Biochemist: How does the starting nanobody sit on this bacterial ribonuclease P protein component?

Target: MGQNTEPATFPRDLRLTQAEQYQRVFAGSSRFGNRYITFLAKENQLEHPRLGMAIAKKSVKRAVDRNRIKRLVRESFRTNSTTLPSVDLVVMCRPLILELDNASVLQQIEQQWHYIRKKMGKAPHSEAS

Starting nanobody: QVQLVETGGGLVQPGGSLRLSCTASGFTSSDSVDNWVRQAPGKGLEWLSSINTRSGSTLYADSVKGRFTISRDNAKNTLYLQMNSLQPDDTAVYFCAKLVFSSGGEVDMYWGQGTQVTVSS

Folding the sequences together gives this model.
């Protein structure tokens, strides 16, 4: 029980790293997003969420910009992962996101966490109907 | 510079067949998930099929299962969609989309420009 409290790096078990995992999410998921960012979310059978990113190079052409967005998404996910439902997530973004500073990007991401929790949060297991 | 180019679209009568191609150039990694996606007039994107280039594993949407077949020619770096028994509601722009996996778990996504398929008598 006494876990170290050091926020670890983005642990491998919280990442989508396999092509099959991405295939599954693309094949059937709930879509959340706005004109800046899109999350595909699909329930998994784990006790935690997982995150993958599929940022199209034609949407975000410069590597430094893609790395900035990826870092902000990972940072926000890491701090929210214990309260998110058990879903596999794939994040994509649109070019308009580049007009936002870091705080604004984080605000957009946090908004999507809110909607994901509402729609796919621990359904009160009362859904046992 | 990486590029995906779809070809093979056109006008076909109901019940007919077409084969779409997506030729990839400039990619250095062979580890990918290749997808076909379509957008019918006035509708959103509909995922149709994927192939995992490493395992060969394929998936199909129920709407096309049994009629469409995804395949690859690795030597030509070309993705195919064989479409049989076409009906008017298959009319759409068809896109290929490629998820490329690199070391460290990084994934990049690429889209082609699309090719029009019209099924009409």
């Amino acid at each position: 029980m006494g876990q170290n409290t050091e926020p670890a790096t983005f642990p491998r078990d919280l990442r989508l790293t396999q092509a099959e995992q991405y295939q599954r999410v693309f094949a059937g998921s709930s879509r959340f997003g706005n004109r800046y960012i899109t999350f595909l979310a699909k329930e998994n059978q784990l006790e935690h969420p997982r995150l993958g990113m599929a940022i199209a190079k034609k949407s975000v052409k410069r590597a430094v910009d893609r790395n900035r967005i990826k870092r902000l998404v990972r940072e926000s996910f890491r701090t929210n992962s214990t309260t998110l439902p058990s879903v596999d997530l794939v994040v994509m973004c649109r070019p308009l996101i580049l007009e936002l500073d870091n705080a604004s990007v984080l605000q957009q991401i946090e908004q999507q966490w809110h909607y994901i929790r509402k729609k796919m949060g621990k359904a009160p297991h009362s859904e046992a109907s | 510079q990486v590029q995906l180019v779809e070809t093979g679209g056109g006008l076909v009568q109901p019940g007919g067949s077409l084969r779409l191609s997506c030729t990839a150039s400039g990619f250095t990694s062979s580890d990918s998930v290749d997808n076909w996606v379509r957008q019918a007039p006035g509708k959103g994107l509909e995922w149709l099929s994927s192939i995992n280039t490493r395992s060969g594993s394929t998936l199909y949407a129920d709407s096309v299962k049994g009629r469409f077949t995804i395949s690859r020619d690795n030597a030509k770096n070309t993705l195919y969609l064989q479409m049989n028994s076409l009906q008017p509601d298959d009319t759409a722009v068809y896109f290929c989309a490629k998820l490329v996996f690199s070391s460290g778990g990084e994934v990049d996504m690429y889209w082609g420009q699309g090719t029009q398929v019209t099924v009409s008598s």

Structural biologist: Every structure and outcome here is a prediction, with no measurement behind it. Numbering is sequential along each chain, not by antibody convention.

The nanobody's V33, W47, S50 and L59 meet a target helix along A19, Q23 and A27. In CDR3, L99, F101, V107 and M109 cover a patch around target Y22 and F26. Nanobody E106 forms salt bridges with target K70 and R74, and D108 with target K57.

Biochemist: G104 in CDR3 only grazes target R15. Is it correct that G104S outperforms the start?

Structural biologist: Correct, it is predicted to, and becomes the reference, the design to beat. The serine has no lasting target contact, but nanobody L45 gains a backbone hydrogen bond to target R31, and L59 reaches target A27. The benefit may be indirect, perhaps through a less flexible loop.

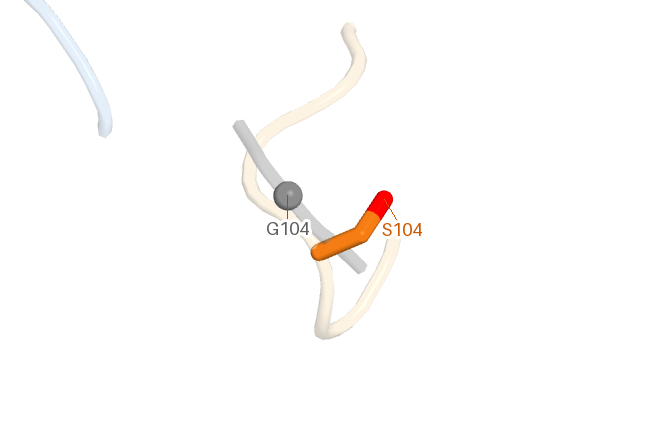
G104S, with no target residue near enough to draw; close-ups show old side chains in gray, new ones in orange and target residues in blue. These views use one predicted model apiece and draw its polar contacts as dashes; the text counts only contacts that most of the models share.

Biochemist: L99 in CDR3 rests against target Y22 and F26. Is L99N worse at binding?

Structural biologist: Yes, it is predicted to be far worse. No reliable pose emerges, so there are no new contacts to read. Polar asparagine probably makes a poor partner for these aromatic rings.

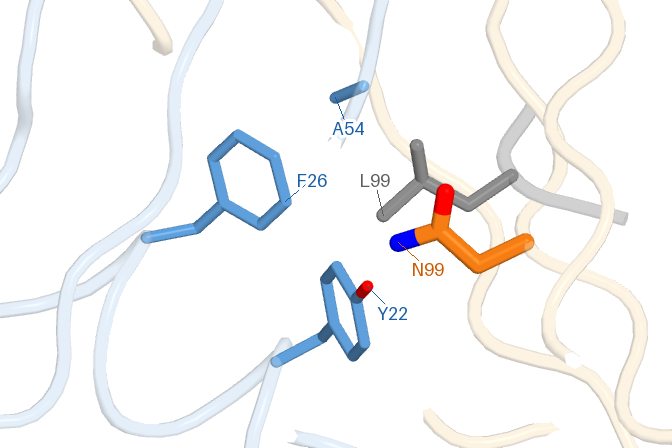
L99N with target Y22, F26 and A54.

Biochemist: In CDR2, N52 skims target A19, E20 and Q23, while L59 leans on Q23 and A27. Could N52P+L59H cost some grip?

Structural biologist: Yes, the modelled grip loosens greatly. Histidine keeps leucine's contacts and adds hydrogen bonds to target E20 and Q23, while proline only brushes Q23. Proline may distort the loop, but neither substitution can be blamed alone.

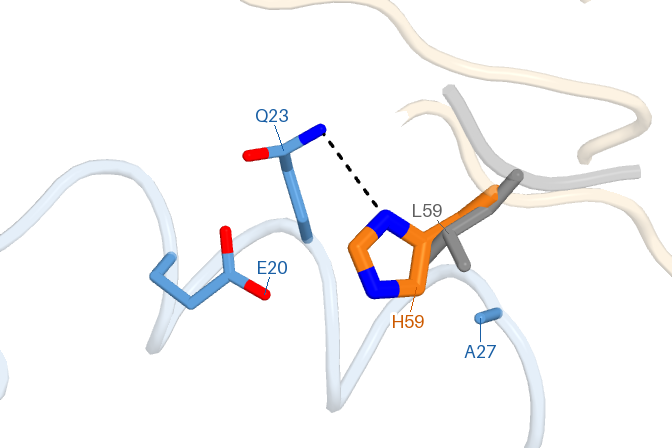
L59H with target E20, Q23 and A27.

Biochemist: L99D puts a charge where leucine meets target Y22 and F26. Should I worry about binding?

Structural biologist: Yes, it is predicted to worsen sharply, and the nanobody again cannot be placed with confidence. Both a neutral amide and an acid fail here, suggesting that the position needs hydrophobic packing.

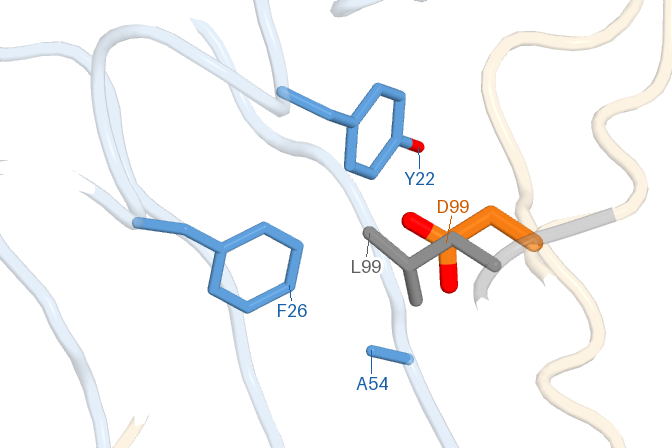
L99D with target Y22, F26 and A54.

Biochemist: S50 in CDR2 hydrogen-bonds to target Q23. Does S50D outperform the reference?

Structural biologist: No, it is predicted to underperform by a wide margin. Aspartate keeps that bond and also presses against Q23, so the contacts don't explain the loss. Partly burying a charge may be the cost.

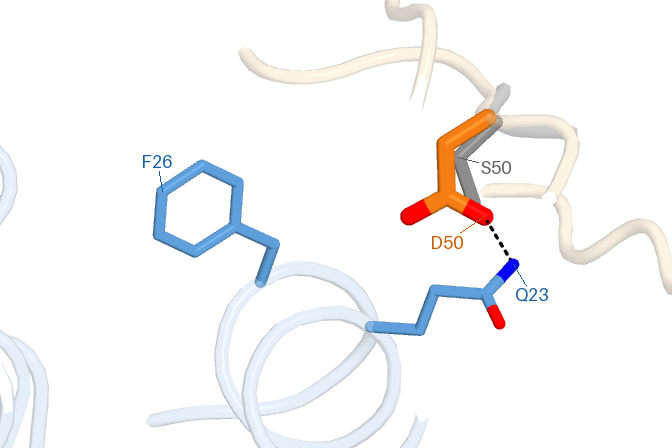
S50D with target Q23 and F26.

Biochemist: Nanobody N52 makes only glancing contact with target A19, E20 and Q23. Is N52I worse at binding?

Structural biologist: No, it is predicted to be better, and joins G104S in the reference. Isoleucine settles against those same residues. Its branched, nonpolar side chain probably fits the alanine methyl and the carbon stems of glutamate and glutamine.

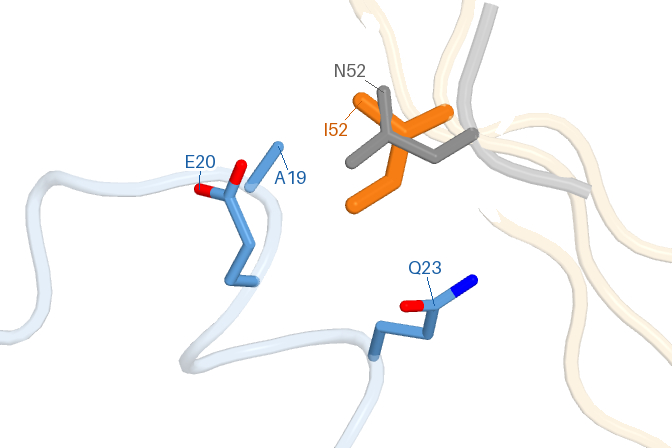
N52I with target A19, E20 and Q23.

Biochemist: With that isoleucine in place, nanobody S50 still bonds to target Q23. Could S50D cost grip in this setting?

Structural biologist: Yes, the computed grip is again much looser. Aspartate bonds to and lies against target Q23, and nanobody S57 adds a hydrogen bond there. These contacts may not repay stripping water from a carboxylate.

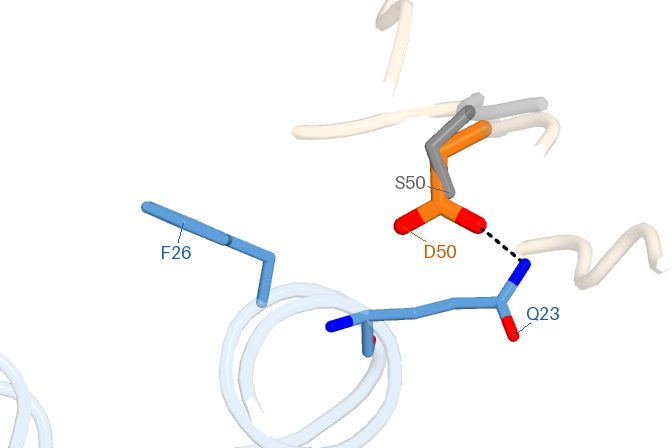
S50D with target Q23 and F26.

Biochemist: F101 in CDR3 spreads over target T17, Q18, A19 and Y22. Should F101L worry me?

Structural biologist: No, predicted binding is about the same, and the reference keeps phenylalanine. Leucine holds only target Q18 and A19. Nanobody L99 loses target Y22, and M109 loses target A54 and its backbone bond to K57. However, nanobody G105 gains a backbone hydrogen bond to target Y22, and E106 nestles against target M53 and K70. The loop seems to compensate by resettling.

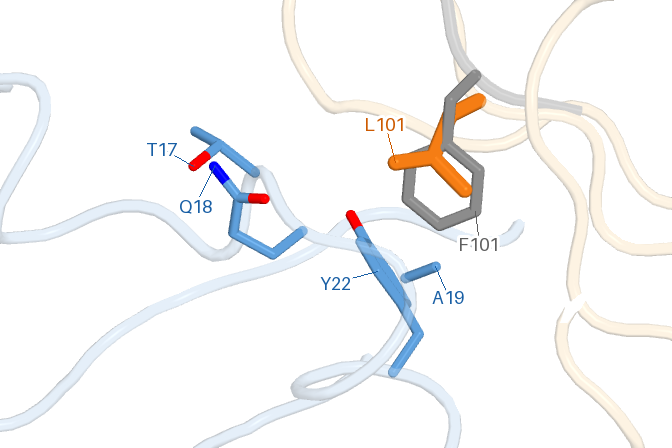
F101L with target T17, Q18, A19 and Y22.

Biochemist: In the current reference, neither D31 in CDR1 nor D108 in CDR3 touches the target consistently. Is it correct that D31E+D108T outperforms it?

Structural biologist: Correct, predicted binding improves, and both substitutions enter the reference. The longer glutamate reaches target A19, and threonine lies against target K57. Added packing is a plausible reason, though either substitution could be responsible.

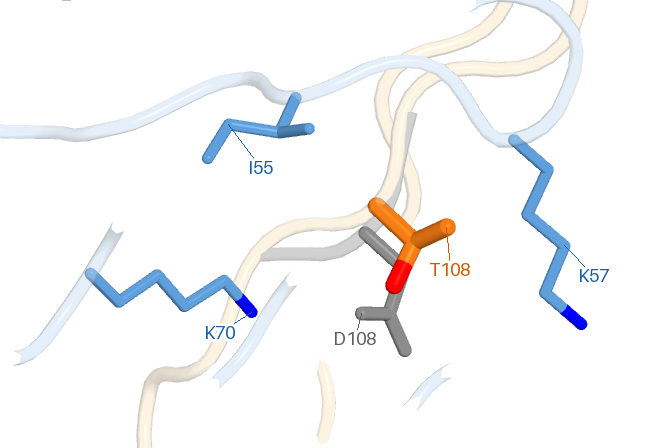
D108T with target I55, K57 and K70.

Biochemist: T58 in CDR2 just brushes target Q23. Is the T58I design worse?

Structural biologist: No, it is predicted to be equivalent, so threonine stays. Isoleucine hardly reaches Q23 either, so its extra hydrophobic surface probably goes unused.

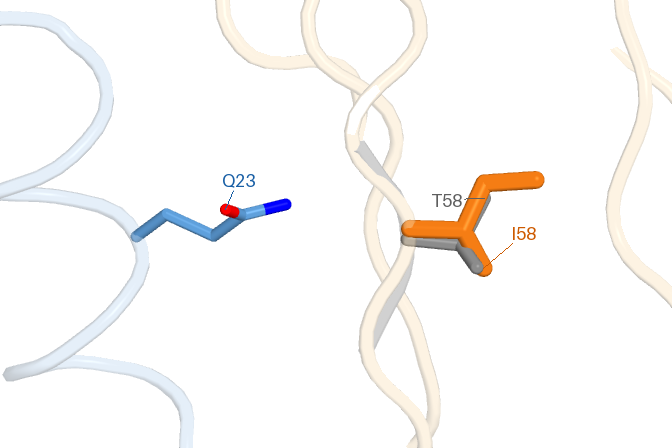
T58I with target Q23.

Biochemist: Next door, S57 makes both backbone and side-chain hydrogen bonds with target Q23. Could S57N loosen the grip?

Structural biologist: No, the modelled grip stays about as before, and serine is kept. Asparagine preserves that bonding, which may explain the tie. Nanobody E106 regains its salt bridge to target R74 without evident benefit.

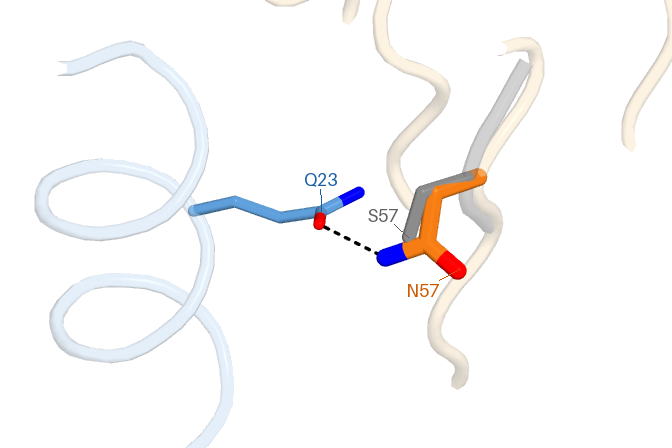
S57N with target Q23.

Biochemist: V107 in CDR3 sits against target Y22. Should I be concerned about V107M?

Structural biologist: Yes, binding is predicted to worsen. Methionine still meets Y22, and nanobody L99 gains target A54, so the contacts offer no clear cause. Compact valine may fit better than a long, flexible chain.

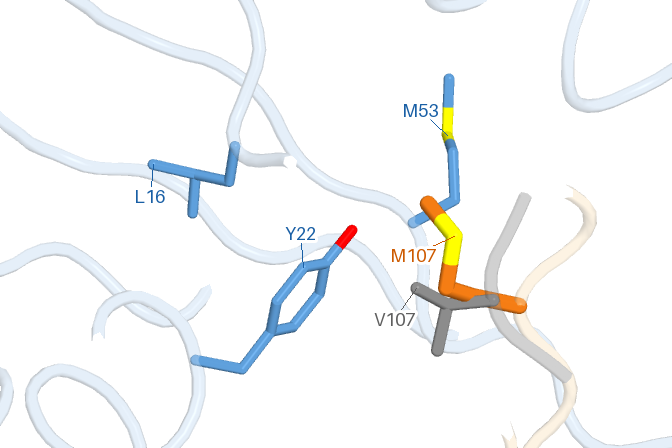
V107M with target L16, Y22 and M53.

Biochemist: T53 in CDR2 has no persistent partner on the target. Does T53S beat the reference?

Structural biologist: No, predicted performance is on par, and it isn't adopted. Serine finds no partner either. Nanobody S57 loses its side-chain bond to target Q23, apparently at little cost.

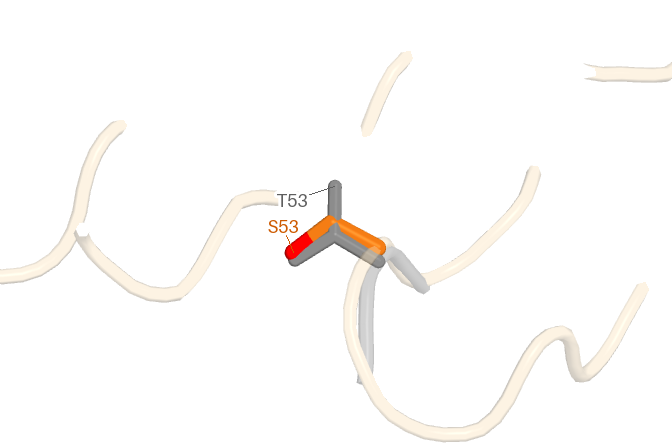
T53S, with no target residue near enough to draw.

Biochemist: S57G removes the nanobody side chain making that bond to target Q23. Is it worse?

Structural biologist: No, it is computed to be equivalent, and the reference stands. Glycine retains the backbone hydrogen bond. With serine, asparagine and glycine performing alike, the side chain looks dispensable.

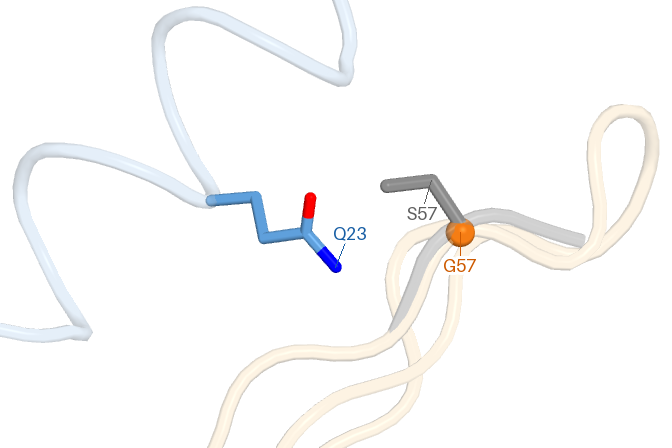
S57G with target Q23.

Biochemist: Nanobody I52 covers target A19, E20 and Q23, and L59 meets target Q23 and A27. Could I52P+L59F cost grip?

Structural biologist: Yes, the predicted grip weakens severely. Proline keeps only target Q23, and phenylalanine only A27. Nanobody W47 loses target A27 and S57 its side-chain bond to Q23, though L45 gains a backbone bond to target R31. Poorer coverage of the helix is a likely cause. Both designs with this proline fare badly, but both also replace L59, so the blame stays unresolved.

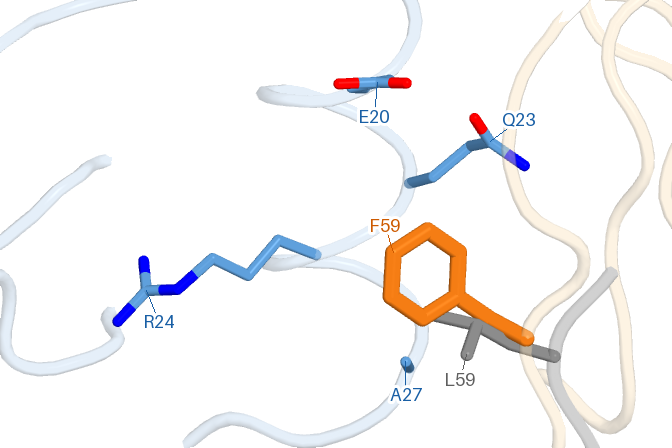
L59F with target E20, Q23, R24 and A27.

Biochemist: Which design is best overall?

Structural biologist: The one carrying D31E+N52I+G104S+D108T. It is predicted to bind far better than the start, with a confidently modelled interface.

Final nanobody: QVQLVETGGGLVQPGGSLRLSCTASGFTSSESVDNWVRQAPGKGLEWLSSIITRSGSTLYADSVKGRFTISRDNAKNTLYLQMNSLQPDDTAVYFCAKLVFSSSGEVTMYWGQGTQVTVSS

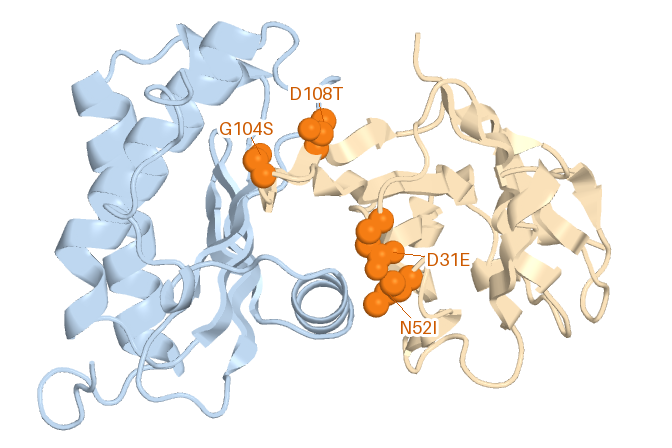
The whole final complex, with the target pale blue, the nanobody pale orange and side chains that differ from the start as orange spheres.

Biochemist: So what does this target want from a binder?

Structural biologist: The predictions favor hydrophobic cover for target Y22 and F26, supplied by nanobody L99, V107 and M109, with M109 also pairing backbone to backbone with target K57. Nanobody position 101 accepts phenylalanine or leucine. Along the helix from target A19 to A27, they favor nonpolar I52 and L59 on the nanobody, with small, neutral S50 bonding to target Q23. They also favor nanobody S104, and E31 and T108 as a pair, while positions 53, 57 and 58 tolerate the substitutions tried.

They argue against asparagine or aspartate at nanobody position 99, aspartate at 50, methionine at 107, and proline at 52 combined with histidine or phenylalanine at 59. Extra hydrogen bonds or salt bridges alone are no assurance of better predicted binding.